# Designing a minibinder for a guanylate kinase-like domain

A phenylalanine in a long loop marked this site on the guanylate kinase-like domain-containing protein from Desulfobulbaceae. A second phenylalanine followed it directly, acidic residues preceded it, and a leucine-bearing helix lay nearby. Nothing was tested at the bench: every structure and every effect on binding came from a model.

Target sequence: MKVVLITGASGSGKDSLLKGIKKNGQGHTRMVLIKRFITRPPDAHEENFFVDDSAFELLRNNDFFISCWQAHGNSYGIAANHLDSIRENSLAIVSVSRTAVKDFESKYPFVYTILVEVDRDTLKQRLLKRKREQGEAIDRRLQRQDIKVKARELIRFDNSAPLDQTVPVFNQLLSNLGAR

Starting design, a 68-residue minibinder: MSEEEKIIKIFEKIFEKIFKDKKADGFEKALKALEEILSEINDDEQEYLKPIFKRIVEIFKKAKKKKQ

Backbone model:
Amino acid sequence: MKVVLITGASGSGKDSLLKGIKKNGQGHTRMVLIKRFITRPPDAHEENFFVDDSAFELLRNNDFFISCWQAHGNSYGIAANHLDSIRENSLAIVSVSRTAVKDFESKYPFVYTILVEVDRDTLKQRLLKRKREQGEAIDRRLQRQDIKVKARELIRFDNSAPLDQTVPVFNQLLSNLGAR
Amino acid sequence: MSEEEKIIKIFEKIFEKIFKDKKADGFEKALKALEEILSEINDDEQEYLKPIFKRIVEIFKKAKKKKQ
């Protein structure tokens, strides 16, 4: 089994890449999207397990998660036995905080980390589209684009082109990793 | 909504009730419902849900015994 960790800043478009993954991938490698346990109510288009804070803490205290992190007042966790249930010829794909990378690398021998990046101009255009909906924080987000990730196998994925172009490239990258 | 998403939503509602319901017979009824849903999963795409939810049930049963 190979583990692919997907990380990137807000606005990088990583969620759109994840939605575009073809689960019935090419050849003999099965692509499995690992769902997160989250304490915030999910969006209509998210595939996550929603639990309240008390349930999350009970699970955490019983070694249910391989990795947990917090962001914006919410807790996120990856169930260890979801990964343990995956067949050997599979590629497990997990969206995580960059702080979670070490937890996977300490347990699995084959871990790839994809950092989804976007250039400043493309990020600005995407955030301006969201500005009509969410307000004025765009300039601050544009100033904080340099993400450092410690990873044994780090792959930088440029998501600056339109998504109808980058999604097929991302799927090919995953297919190539599955074939190794 | 896929069948997988429907099953997950059902489990989420049951887990919410289990944690908030402090009465012993409500807890045991919810655990029975979870175990019945697990026994009905026979699709290869949904097979991964069995070990996840079985472990959650084990954890919740253990927590309930500690309260007694």

That phenylalanine, target F49, was contacted by both helix 1 and helix 3 of the binder. Helix 3 also covered target F37, L58, L59 and F64. Each substitution below was made in the binder and judged against the best design so far.

## I59Y

Swapped into the starting design, I59Y severely impaired predicted binding. The helix 3 isoleucine had nestled among target L58, L59, N62 and F64. With tyrosine the binder could not be placed reliably, perhaps because the ring was too large for that space.

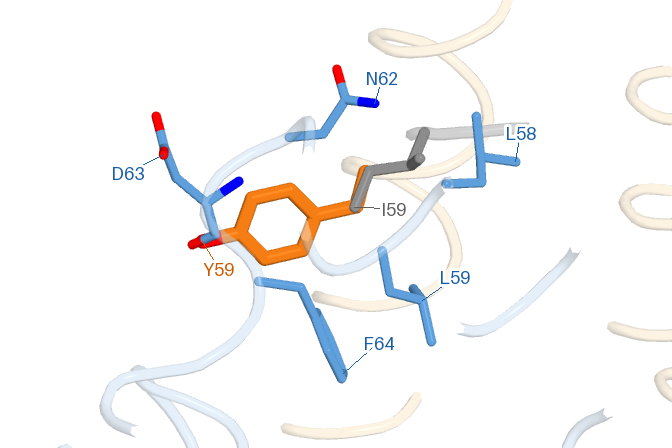
I59Y beside target L58, L59, N62 and F64, with the old side chain gray, the new one orange and target residues blue. These views use one predicted model apiece and draw its polar contacts as dashes; the text counts only contacts that most of the models share.

## Y48F

Under Y48F, predicted binding was worse. Either ring at this helix 3 position rested against target H82, but binder F19 lost target S54 and binder L49 lost target F49. The hydroxyl seemed to matter, although no hydrogen bond explained why.

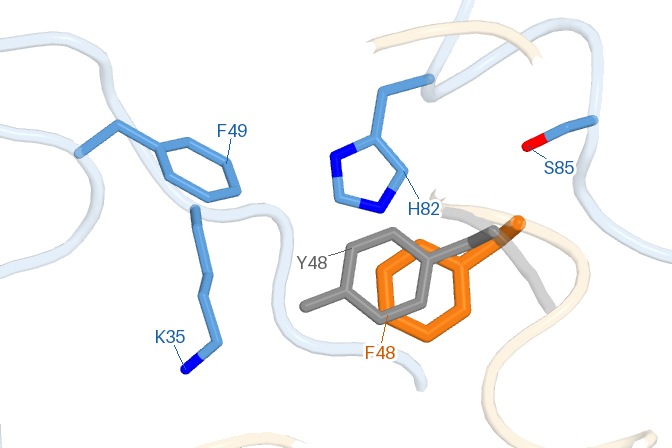
Y48F with target K35, F49, H82 and S85.

## F19I

F19I produced essentially no net change in predicted binding and was not kept. In helix 1, phenylalanine had reached target S54, A55 and L58, while isoleucine reached only A55. The ring's extra coverage of that target helix apparently added little.

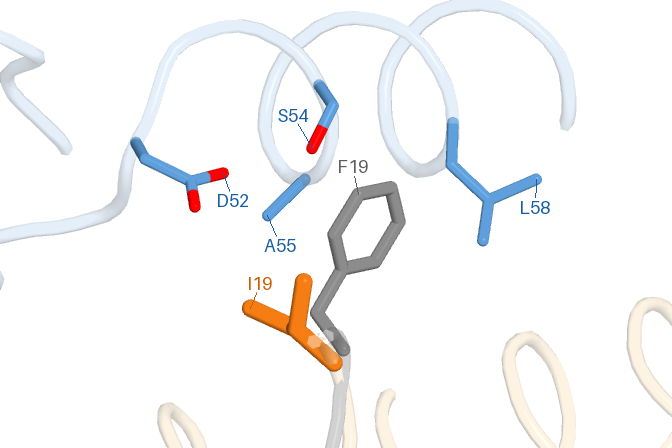
F19I with target D52, S54, A55 and L58.

## F53A

The F53A substitution left predicted binding about the same and was also set aside. Removing this helix 3 ring ended its contact with target F49, and binder I52 came away from target F37. Neither contact appeared essential.

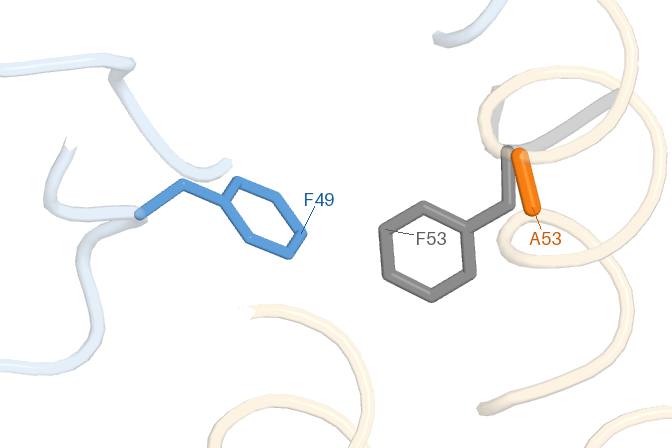
F53A with target F49.

## F19Y

Under F19Y, predicted binding was better, and this became the best design so far. The ring left target S54, A55 and L58 for P41 and F50 in the loop, where proline and phenylalanine offer good surfaces for an aromatic side chain. Binder E12 also gained target P42, binder F15 gained target F50, and binder F27 gained target L58. The benefit probably came from this reseating, since the hydroxyl showed no hydrogen bond to the target.

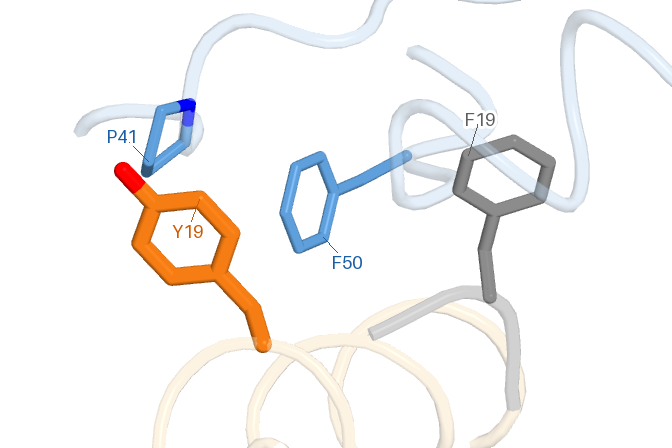
F19Y with target P41 and F50, the old binder laid onto the new pose.

## I52L

Introduced into the F19Y design, I52L produced a loss in predicted binding. The helix 3 isoleucine had touched target F37 and H82; leucine kept F37 but traded H82 for F49 and F64. Meanwhile, binder E12, F15 and Y19 lost target P42, F50 and P41, respectively. Moving a methyl branch may have shifted the binder enough to loosen helix 1.

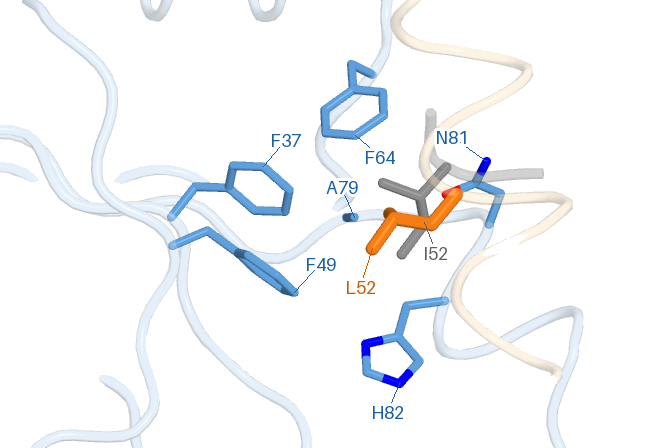
I52L with target F37, F49, F64 and H82.

## L49M

Swapped into the same design, L49M impaired predicted binding. The helix 3 leucine had leaned on target F49, whereas the more flexible methionine found no lasting partner. The binder's N-terminal end gained hydrogen bonds to target H45 and E47, but binder E4 approached the like-charged E47, and binder F11, E12 and F15 each lost a loop contact.

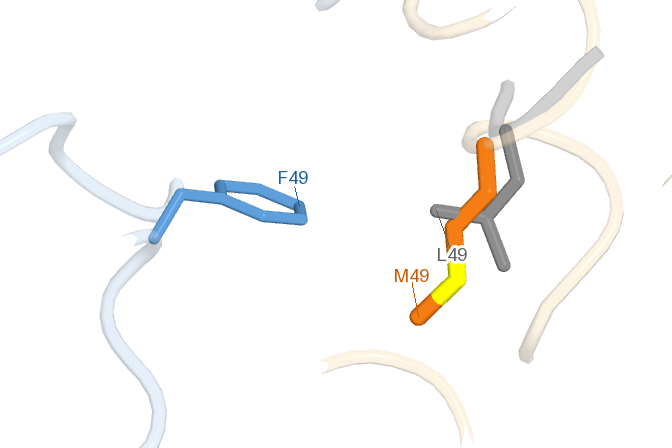
L49M with target F49.

## E12Q

Under E12Q, predicted binding improved, and the substitution was carried forward with F19Y. In the best design so far, this helix 1 glutamate had simply rested on target P42. Glutamine kept that contact and hydrogen-bonded to the backbone of target E46 and N48. Its amide can donate hydrogen bonds, which a carboxylate cannot, and shedding a negative charge probably suited the acidic loop.

Binder K9 also gained a hydrogen bond to the target A44 backbone, binder I8 reached target E47, and binder F11 reached target F50. Binder F27 gave up target L58.

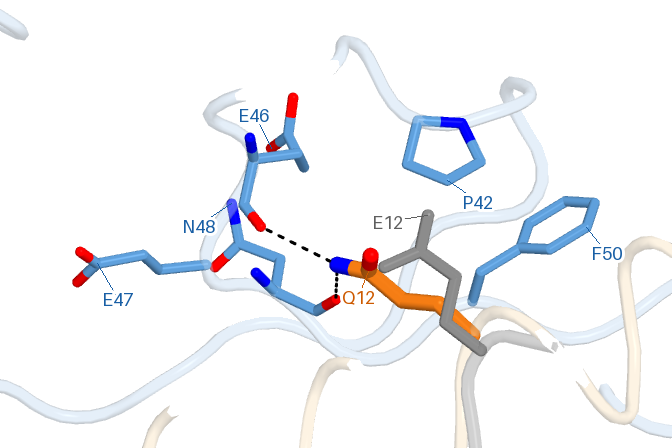
E12Q with target P42, E46, E47, N48 and F50.

## I56N

Introduced into the design carrying F19Y and E12Q, I56N produced a large loss in predicted binding. The helix 3 isoleucine had sat against target F37, L59 and F64, and asparagine gave no trustworthy binding arrangement. Burying an amide among these nonpolar side chains would likely strip its water without supplying hydrogen-bond partners.

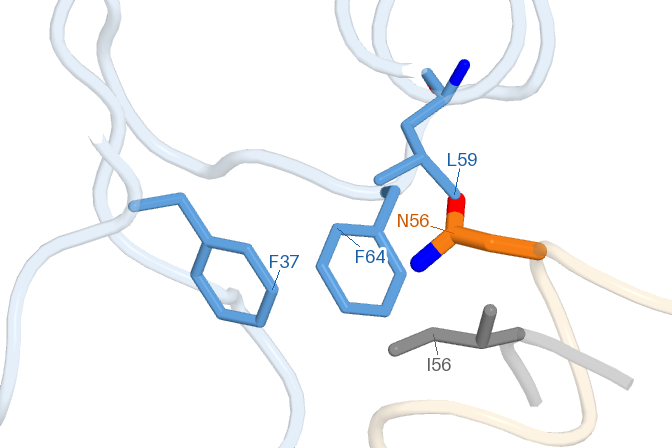
I56N with target F37, L59 and F64, the variant laid onto the earlier design's pose.

## F60H

The F60H substitution sharply impaired predicted binding. In helix 3, histidine touched target L58 as phenylalanine had, but a smaller, polar ring was presumably a poorer partner for leucine. Binder K9, F11 and Q12 lost contacts with the target loop, and new ones, including a salt bridge from binder D44 to target R87, did not compensate.

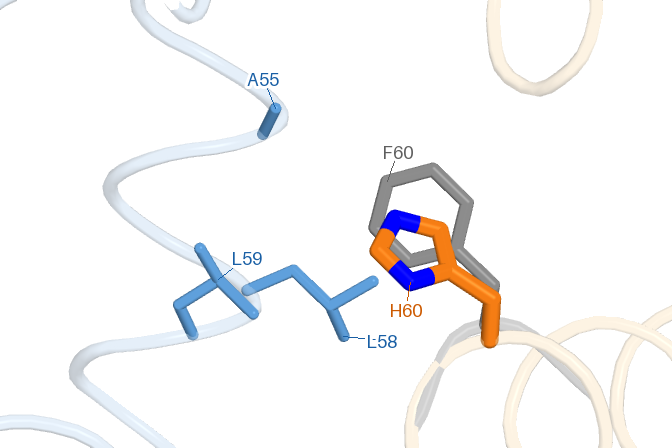
F60H with target A55, L58 and L59.

## Y48L

Under Y48L, predicted binding was worse. The side chain left target H82 for S85 and I86. Binder E4 gained salt bridges to target K23 and K35, while binder K9 and F11 lost target A44 and F50. Together with Y48F, this suggested that the position needed tyrosine's ring and hydroxyl together.

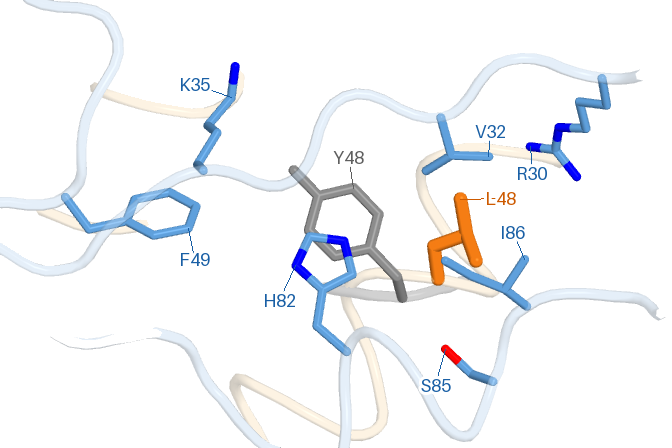
Y48L with target K35, F49, H82, S85 and I86.

## I59W

I59W produced a large loss in predicted binding. In place of isoleucine's fit among target L58, L59, N62 and F64, tryptophan left the model without a credible complex. This echoed I59Y and strengthened the inference that large rings did not fit here.

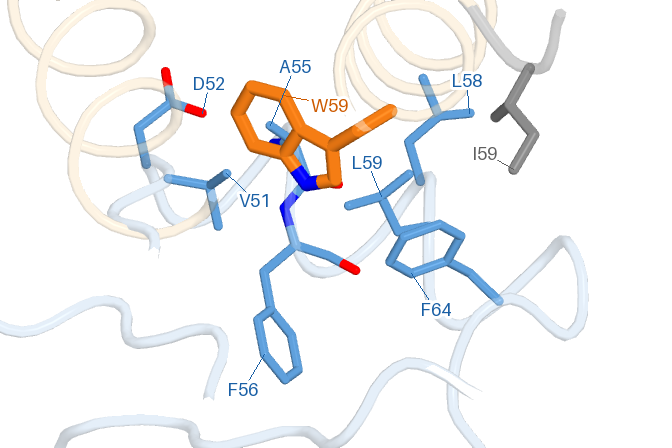
I59W with target A55, L58, L59 and F64, the variant laid onto the earlier design's pose.

## F11Y

Swapped into the best design so far, F11Y impaired predicted binding. The helix 1 phenylalanine had lain against target F49, F50 and V51. Tyrosine lost V51 but hydrogen-bonded to the F50 backbone, while binder F15 lost target F50 and V51, and binder Y19 moved from target P41 toward V51 and D52. Accommodating the hydroxyl apparently cost more than the new bond repaid.

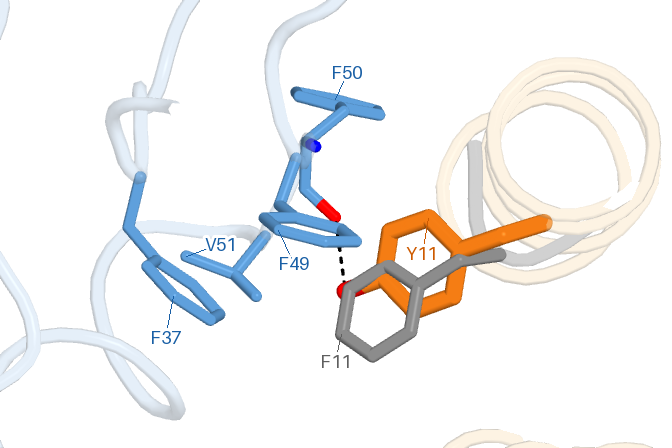
F11Y with target F37, F49, F50 and V51.

## F11S

Under F11S, predicted binding was far worse. Serine kept none of the ring's hold on target F49, F50 and V51. Binder Q12 lost target P42 and its bond to E46, and binder Y19 shifted to target S54 and A55. Both substitutions at this position pointed to a nonpolar ring as an anchor for helix 1.

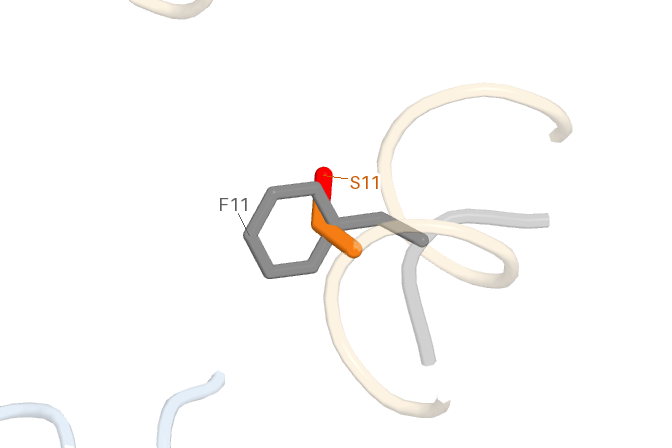
F11S, with the old binder laid onto the new pose and no target residue close enough to draw.

## F60W

Introduced into the best design so far, F60W produced a loss in predicted binding, though a smaller one than F60H. Tryptophan kept target L58 and added A55, and binder F53 regained target F49. The contacts did not explain the loss; phenylalanine may simply have had the best-fitting size and polarity of the rings tried.

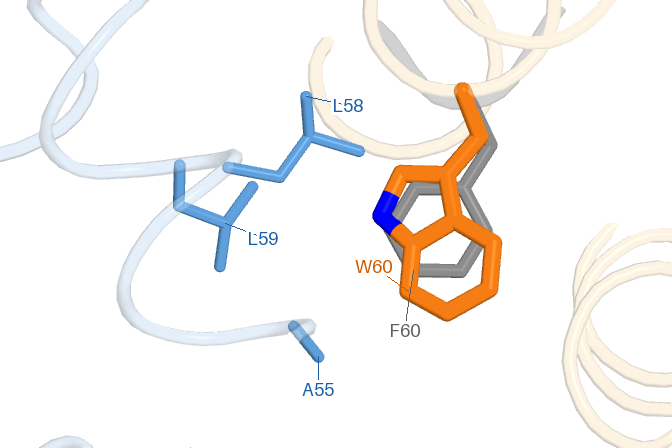
F60W with target A55, L58 and L59.

## K62L

The K62L substitution scarcely altered predicted binding and was not adopted. The helix 3 lysine had only grazed target N62, and leucine made no persistent contact, as expected of a position at the rim of the interface.

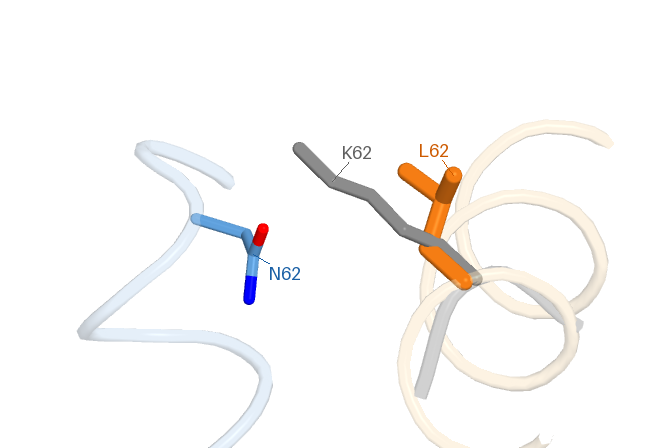
K62L with target N62.

## I56F

Under I56F, predicted binding was far worse. Phenylalanine met the same target residues as isoleucine, F37, L59 and F64, yet binder F11 lost target F50, and binder Q12 lost target P42 and its bond to E46. The bulkier ring may have pushed the binder out of register. Taken with I56N, this implied that both size and nonpolar character mattered.

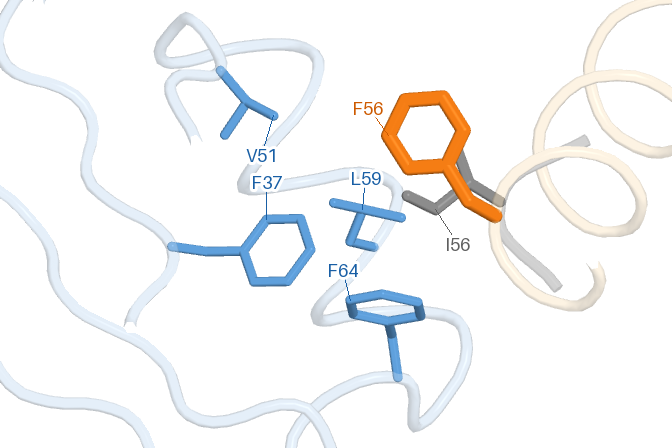
I56F with target F37, V51, L59 and F64.

## The resulting design

The best design overall carried F19Y and E12Q. It was predicted to bind far better than the start, with a confidently modelled interface.

Final sequence: MSEEEKIIKIFQKIFEKIYKDKKADGFEKALKALEEILSEINDDEQEYLKPIFKRIVEIFKKAKKKKQ

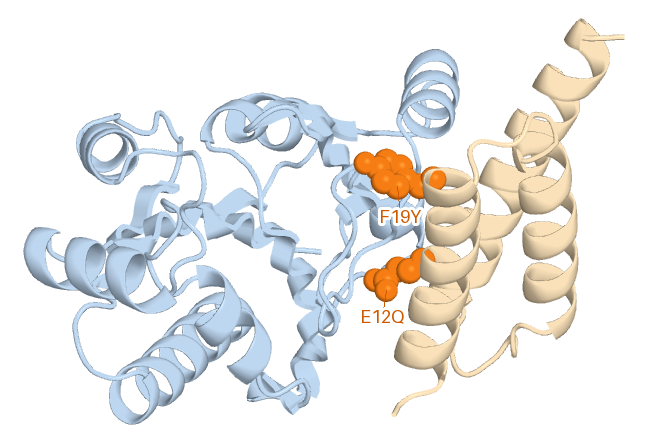
The whole final complex, with the target pale blue, the binder pale orange, and the side chains changed by E12Q and F19Y as orange spheres.

## What this target wants

Along the target loop from P41 to V51, the predictions favored nonpolar packing combined with backbone hydrogen bonds. That meant phenylalanine at binder position 11 against target F49, F50 and V51, tyrosine at binder 19 against target P41 and F50, and a neutral amide at binder 12 beside target E46 and N48.

On the target's F37, L58, L59 and F64 patch, they favored compact, branched isoleucines at binder 56 and 59, with phenylalanine at binder 60. Tyrosine at binder 48 and isoleucine at binder 52 were preferred beside target H82, as was leucine at binder 49 against target F49. Binder 53 and 62 each tolerated the one substitution tried.

The predictions disfavored aromatic rings at binder 56 or 59, polar replacements at binder 11, 56 or 60, and a larger ring at binder 60. Added contacts alone did not signal improvement: several designs gained them while loosening helix 1 from the target loop, and were predicted to bind less well.